The binder covered a long β-strand of the Mycobacterium Asp23/Gls24 family envelope stress response protein, together with a neighbouring helix and a tryptophan-bearing loop. In the starting design, an 87-residue minibinder, the second strand paired with that target strand while the first helix lay alongside it. All structures and binding outcomes described here were computed, not measured.

Target sequence: MTDKGPGGEDEKFSRGSTVVHDRVAQRLAVQAALETEHVCPHSSGLDKITGKALPHAQLTVRGNRVRGDVKVAVQWPAPAVQVARNVQRNVVRALSGLAGFDVDDVDVTVAHVSRVSSRRVQ

Starting binder sequence: MSELTKKALKLLEEMKEYLYKEIKEAAAEGINFGVDAEIDIGDDDDDEDFEIVQEITIGAPKMTPEEGFEKADEMFEEMAKKIEERQ

Modelled complex:
């Protein structure tokens, strides 16, 4: 039973360090996304698509390199392509400038929701 | 056709025209993009709601402008059918 415990310390430490870096990168990305114009801090009505609050980041750190994706919500008709570029720029700047990561690919998804209901026909 | 259905179809057309403009912008900038859209129809009570969600992704997967326009047409046609079937 001790073989896996002690024999894996270097690997566990390495994997533990990777998990900590993933969480740091994700928190920075969400913060940078929230600071971007048009990005909504909450996304009621989008739970069906994501099942999670937006902004949401899924980032992986390998060594000092970061990649992954960020999803944000905006109100329609915000300029989605411009917003996505601005989010990407802000996220890359935060990850590289504040945390010193080398950023590979960060995809940005911008989601709009619009609603029509019987109580608000107009 | 009900007033709710008319409003939903009009909104759908406006969102499709909006998406066309965004695809053109991404293409003009040479940006890799993807698009997706779907509709959620609330039918568990008498409060009929249509929620239309569309997504634009910058990065992967890559799609040509022609593929983007075709996908937009298909998605919005399917959503229009769902709105009309609600009636």
């Amino acid at each position: 039973m001790t073989d896996k415990g002690p024999g894996g310390e270097d690997e566990k430490f390495s994997r533990g360090s990777t998990v900590v870096h993933d969480r740091v990168a994700q928190r920075l990305a969400v913060q940078a996304a929230l600071e971007t114009e048009h990005v909504c801090p909450h996304s009621s009505g989008l739970d069906k698509i994501t099942g999670k609050a937006l902004p949401h980041a899924q980032l992986t750190v390998r060594g000092n390199r970061v990649r992954g994706d960020v999803k944000v919500a905006v109100q329609w008709p915000a300029p989605a392509v411009q917003v996505a570029r601005n989010v990407q720029r802000n996220v890359v700047r935060a990850l590289s400038g504040l945390a010193g990561f080398d950023v590979d690919d960060v995809d940005v998804t911008v989601a709009h929701v619009s609603r029509v209901s019987s109580r608000r026909v107009q | 056709m009900s007033e709710l259905t008319k409003k939903a179809l009009k909104l759908l057309e406006e969102m499709k025209e909006y998406l066309y403009k965004e695809i053109k912008e991404a293409a003009a900038e040479g940006i890799n993009f993807g698009v997706d859209a779907e509709i959620d129809i609330g039918d568990d009570d008498d409060d009929e709601d249509f929620e239309i969600v569309q997504e634009i992704t910058i990065g992967a997967p890559k799609m040509t402008p022609e593929e983007g326009f075709e996908k937009a047409d298909e998605m919005f046609e399917e959503m229009a059918k769902k709105i009309e079937e609600r009636q």

Each round edited the baseline, the best binder up to that point.

## Round 1

L4M/E38Y/I52R/A60K was expected to lower affinity sharply and was discarded. The variant could not be placed reliably on the target, leaving no contacts to compare. I52 had paired with the backbone of target S114, and arginine may have unsettled that strand, although its effect was not isolated.

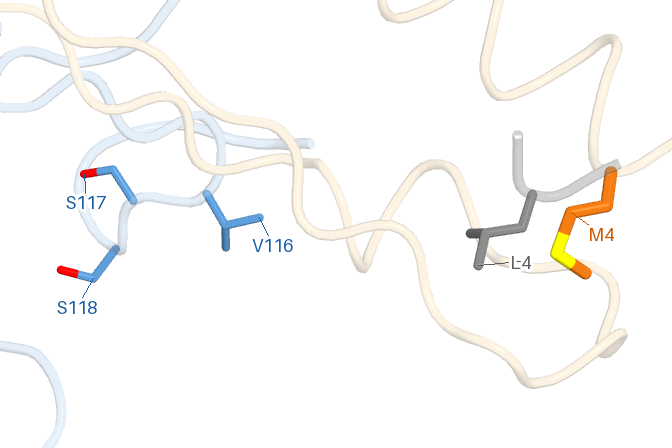
L4M is shown near target V116, S117 and S118, with the old side chain gray, the new one orange and target residues blue. Dashes in these pictures mark polar contacts in a single prediction; the description keeps to bonds found in a majority of the models.

## Round 2

In silico, the affinity of Y18T/E22D improved over the baseline, and both edits were kept. Y18 had reached across the target's loop from W76 to A80 and hydrogen-bonded to H112; the smaller threonine rested against W76 and hydrogen-bonded to it. D22 lost the bonds that glutamate had made to the backbone of target A80 and V81. Shorter side chains may have seated the helix more comfortably.

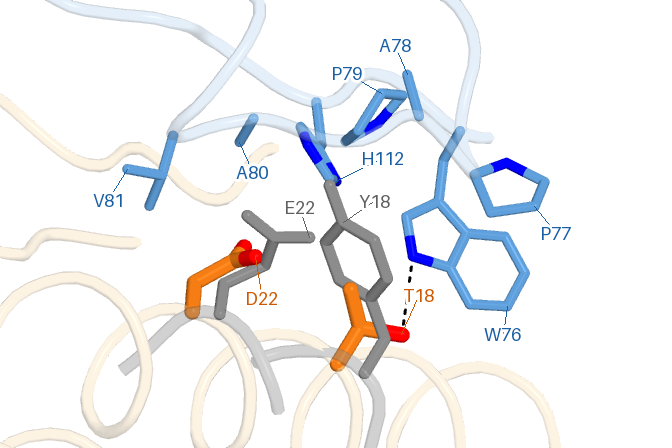
Y18T/E22D is shown with target W76 to V81 and H112.

## Round 3

Predicted affinity after E25D/E38R/D47P/E48D was essentially unchanged, so the baseline stood. Proline removed a salt bridge to target R119, D48 lost backbone pairing with target S118, and R38 approached the similarly charged target K71. D25 still met target V81. The contacts did not explain why these changes cost so little.

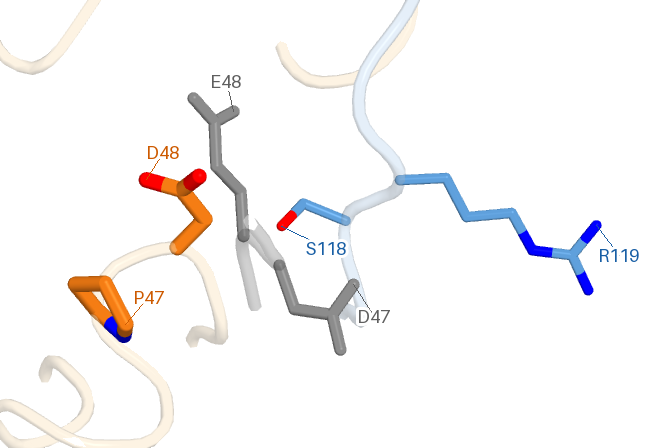
D47P/E48D is shown beside target S118 and R119.

## Round 4

Against the baseline, I56L/A60S had the advantage in modelled binding and was carried forward. Leucine kept the backbone bond to target V110 and added nonpolar contact with A80 and V81 on the target helix, perhaps because it branches farther from the backbone than isoleucine. In the binder's loop, S60 hydrogen-bonded to target D107. Either edit could have supplied the gain.

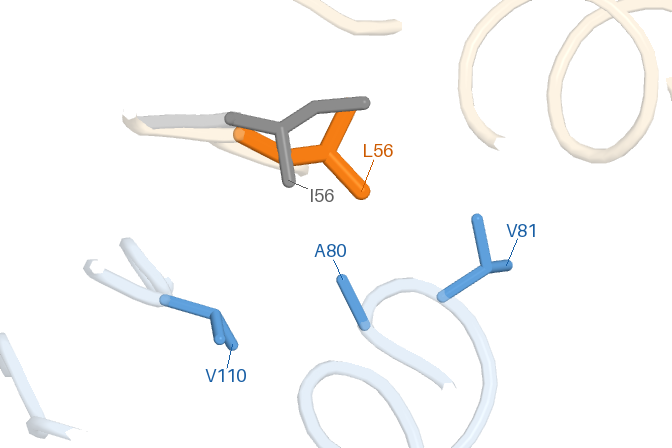
I56L is shown with target A80, V81 and V110.

## Round 5

With I52L/E55P, the binder's predicted hold loosened greatly, and the pair was dropped. L52 lost its backbone bond to target S114, while P55 gave up a salt bridge to target K71 and contact with T109 and A111. Proline lacks an amide hydrogen and fits β-strands poorly, so it plausibly distorted the pairing.

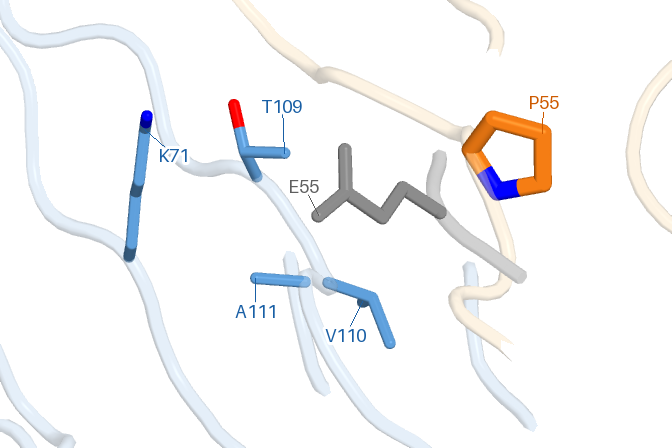
E55P is shown near target K71 and T109 to A111.

## Round 6

E14A/E25I was expected to leave affinity intact and was not adopted. The two helix positions still touched target W76 and V81, respectively, suggesting that neither contact needed a negative charge.

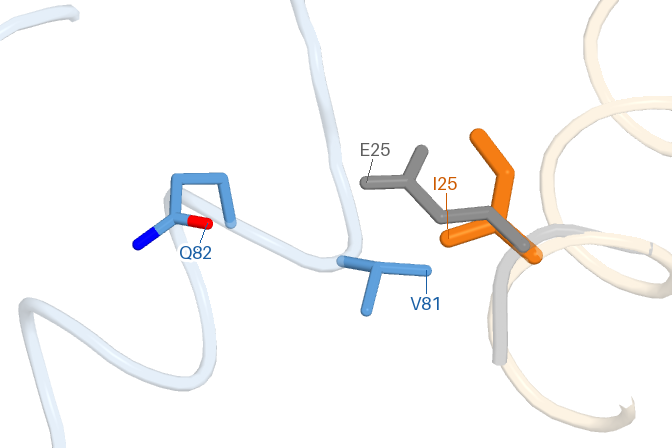
E25I is shown beside target V81 and Q82.

## Round 7

The computed affinity of D47E/S60N was on par with the baseline, which was retained. E47 lost the salt bridge to target R119, whereas asparagine, another small polar residue, preserved serine's hydrogen bonding to target D107.

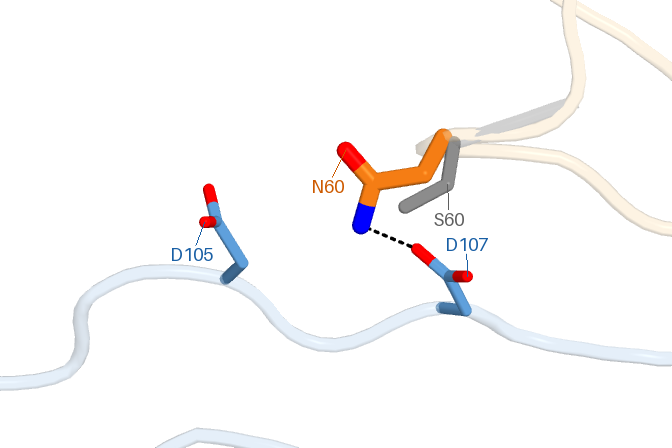
S60N is shown with target D105 and D107.

## Round 8

After D22E/D40N, modelled affinity was about the same, and neither edit was kept. E22 regained contact with target A80 and V81, and N40 met target L46. The lack of a penalty for restoring glutamate hinted that Y18T had mattered more in round 2.

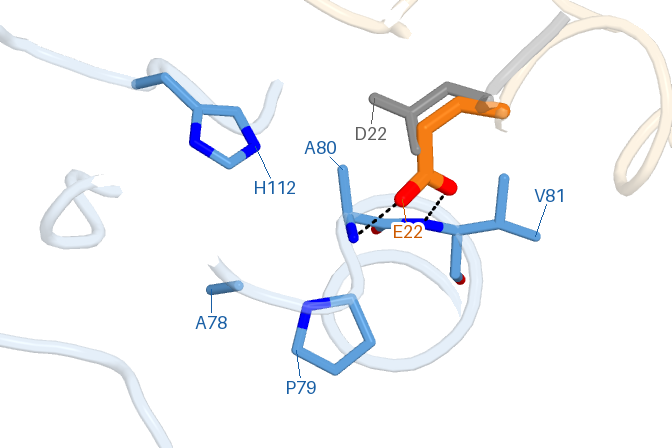
D22E is shown near target A78 to V81 and H112.

## Round 9

Between Q54Y/S60K and the baseline, predicted binding strongly favored the baseline. Y54 added contact with target W76 and K60 formed a salt bridge with target D107, but binder L56 lost touch with target A80. The bulkier residues may have shifted the strand away from the target helix, outweighing their new contacts.

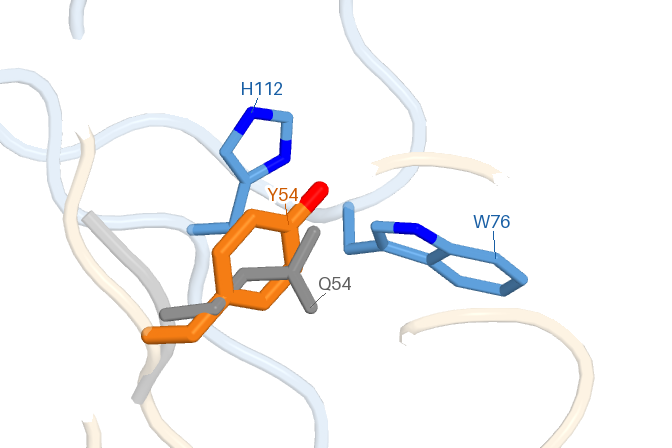
Q54Y is shown with target W76 and H112.

## Round 10

L4R/L11M/L56V/T57V greatly weakened the modelled hold and was rejected. R4 withdrew from target V116 and S117, and M11 from target W76 and S114. The shorter V56 no longer reached target V81, and V57 lacked the hydroxyl that had bonded to target T109. These losses spanned helix and strand, and their effects could not be separated.

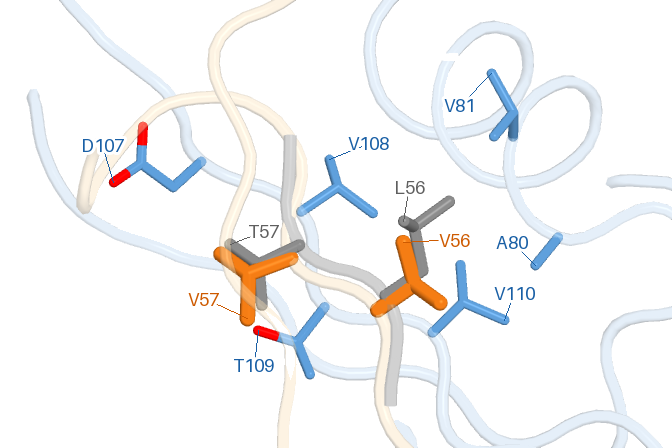
L56V/T57V is shown with target A80, V81 and D107 to V110.

## Round 11

D22Y/L56A was expected to reduce affinity severely and was set aside. Alanine kept the backbone bond to target V110 but lost target A80 and V81. Y22 touched both, yet covering them from the binder's helix apparently did not compensate. Binder S60 also lost a hydrogen bond to target D107.

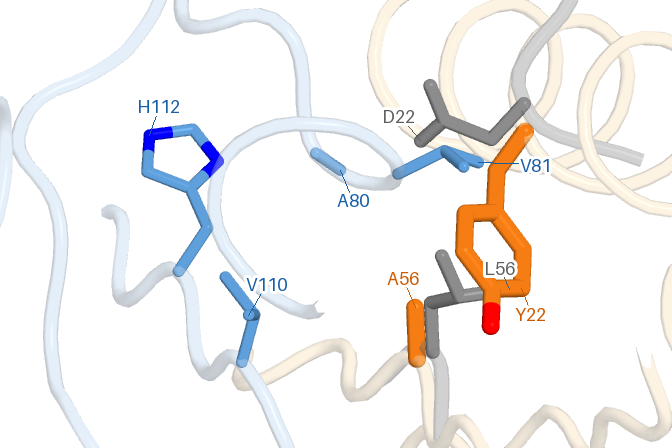
D22Y/L56A is shown near target A80, V81, V110 and H112.

## Round 12

In silico, the affinity of I31D/L56Q fell far below the baseline, which stayed in place. D31 exchanged packing against target R85 for a salt bridge, while Q56 lost target A80 and V81. A polar amide probably suited that nonpolar patch poorly.

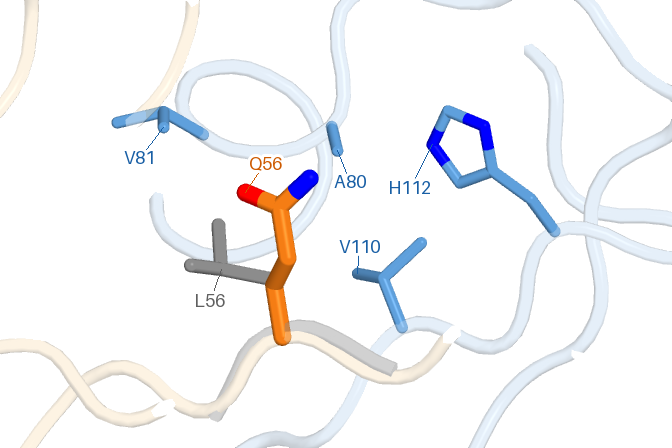
L56Q is shown with target A80, V81, V110 and H112.

## Round 13

Predicted affinity after E48S/L56H was much reduced, and the variant was discarded. Binder position 48 only grazed the target before and after. Histidine retained backbone pairing but lost target A80 and V81, again suggesting that leucine's side chain mattered.

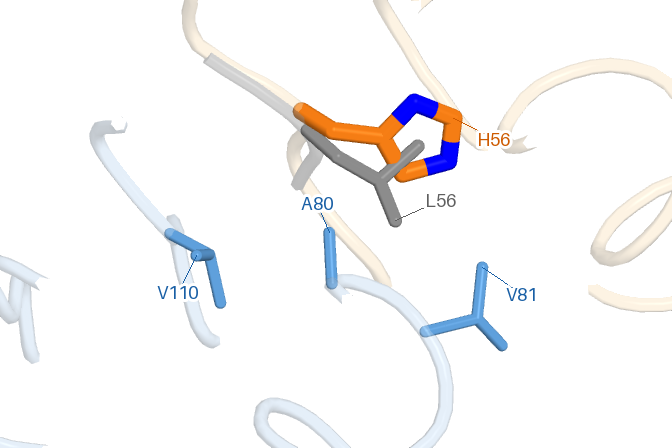
L56H is shown beside target A80, V81 and V110.

## Round 14

L4A/E29K/I31L/Q54A outperformed the baseline in computed binding and replaced it. Locally, the contacts offered little explanation: A4 and L31 largely left the target, K29 turned a salt bridge with target R85 into a meeting of like charges, and A54 kept glutamine's contacts with target H112. Elsewhere, binder M15 and D22 engaged that histidine, and binder D46 paired with the backbone of target R120. A smaller residue at 54 may have made room for the helix, but this was not tested alone.

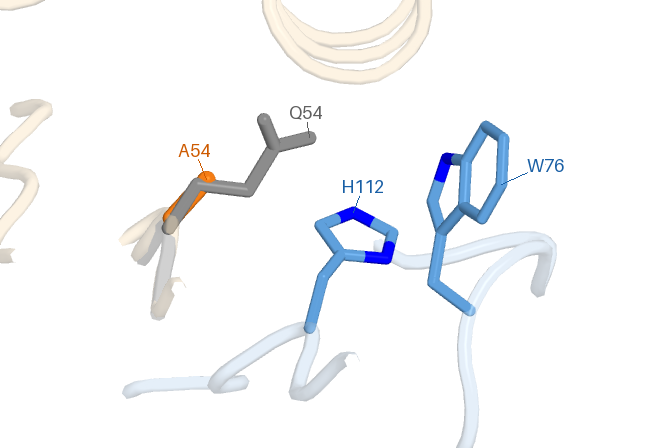
Q54A is shown with target W76 and H112.

## Round 15

With A4I/D47E, the predicted hold was unchanged, as was the baseline. Isoleucine lay against target V116 to S118, and E47 kept the salt bridge to target R119. Extra packing at this end of the helix seemed to add little.

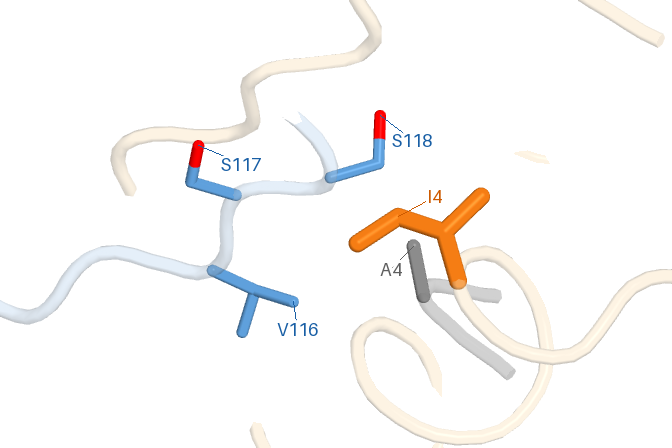
A4I is shown beside target V116 to S118.

## Round 16

K7F/A26V/D40W/I58Y was expected to cut affinity drastically and was dropped. No reliable arrangement of the complex emerged. K7 had rested on target V116, and I58 had fitted against target A84 while pairing with V108. Crowding by the larger side chains was one possible cause.

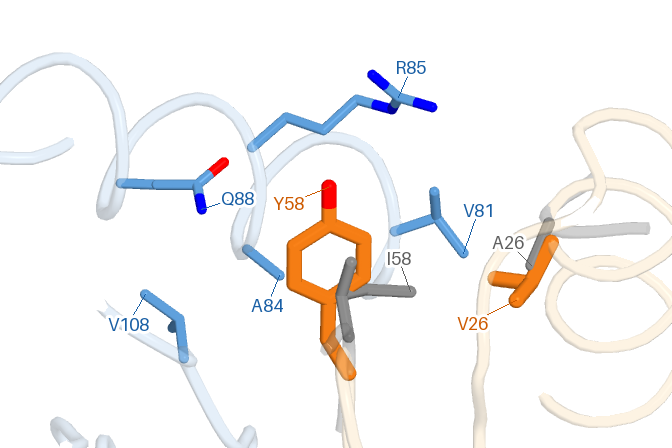
A26V/I58Y is shown near target V81, A84, R85, Q88 and V108.

## Round 17

The modelled affinity of D47E/E51D matched the baseline, and the edits were not kept. E47 lost its salt bridge to target R119. The shorter D51 gave up hydrogen bonds to target H42 and S44 but kept the salt bridge to R115, which may have been the more useful interaction.

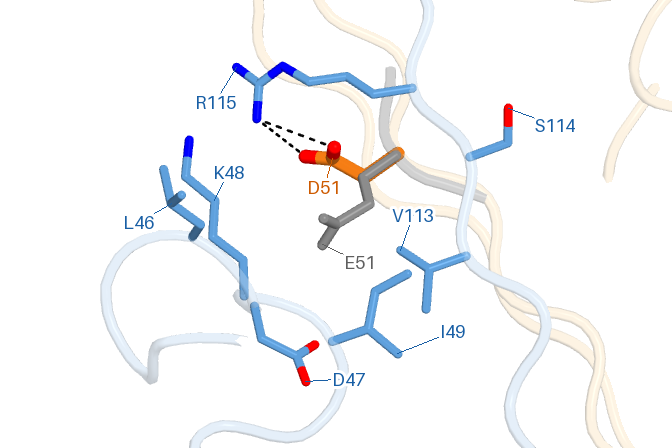
E51D is shown with target L46 to I49 and V113 to R115.

## Round 18

Computed affinity after D22G/E38Y stayed level, leaving the baseline in place. Glycine removed the hydrogen bond to target H112, which therefore appeared dispensable, and binder position 38 made no lasting target contact with either side chain.

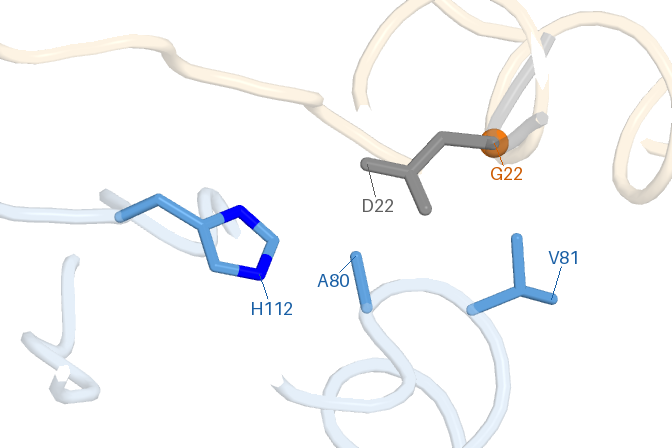
D22G is shown near target A80, V81 and H112.

## Round 19

E3R/E25D/E51D/L56A lost to the baseline by a wide margin in predicted binding. R3 only brushed the target, and D25 still met target V81. A56 again lost target A80 and V81, D51 this time lost the salt bridge to target R115, and contacts with target R120 disappeared. Since E25D and E51D had been tolerated earlier, L56A was the likeliest cause.

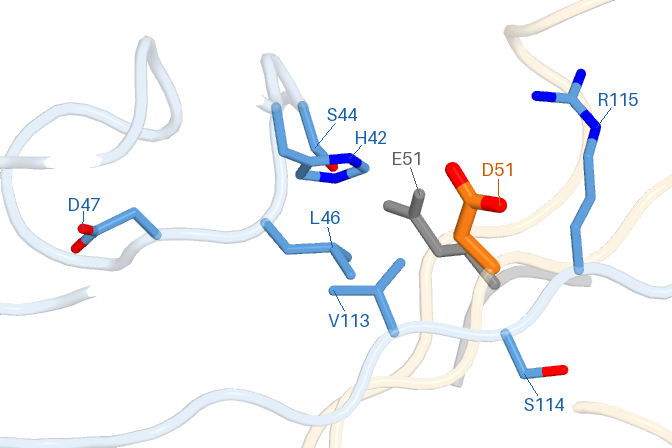
E51D is shown with target H42, S44, L46 and V113 to R115.

## What the predictions favored

The best design came from round 14 and was predicted to bind far better than the start. It carried L4A/Y18T/E22D/E29K/I31L/Q54A/I56L/A60S.

Final binder sequence: MSEATKKALKLLEEMKETLYKDIKEAAAKGLNFGVDAEIDIGDDDDDEDFEIVAELTIGSPKMTPEEGFEKADEMFEEMAKKIEERQ

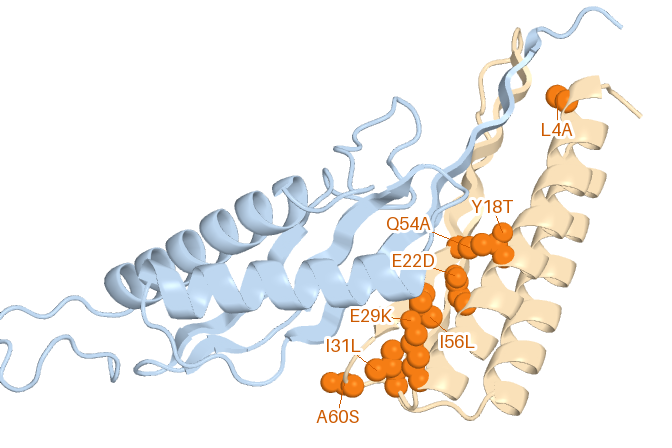
The final complex is shown with the target pale blue, the binder pale orange and side chains that differ from the start as orange spheres.

The predictions favored an unbroken binder strand paired along target V108 to R120. The clearest side-chain preference was leucine at binder position 56, against target A80 and V81: every variant with valine, alanine, glutamine or histidine there fared far worse, though each carried other edits. Along that strand, the best design placed nonpolar I58 against target A84, the T57 hydroxyl by target T109, and acidic E51 and E55 opposite target R115 and K71.

Around target W76 and H112, the models favored compact T18 and A54 in the binder, alongside nonpolar L11 and M15. Serine or asparagine at 60 suited target D107, while binder positions 4, 14, 22, 25 and 47 tolerated substitution. Within the limits of combined edits, the predictions argued against proline in mid-strand, replacing I52, aromatic bulk at 54 or 58, and lysine at 60.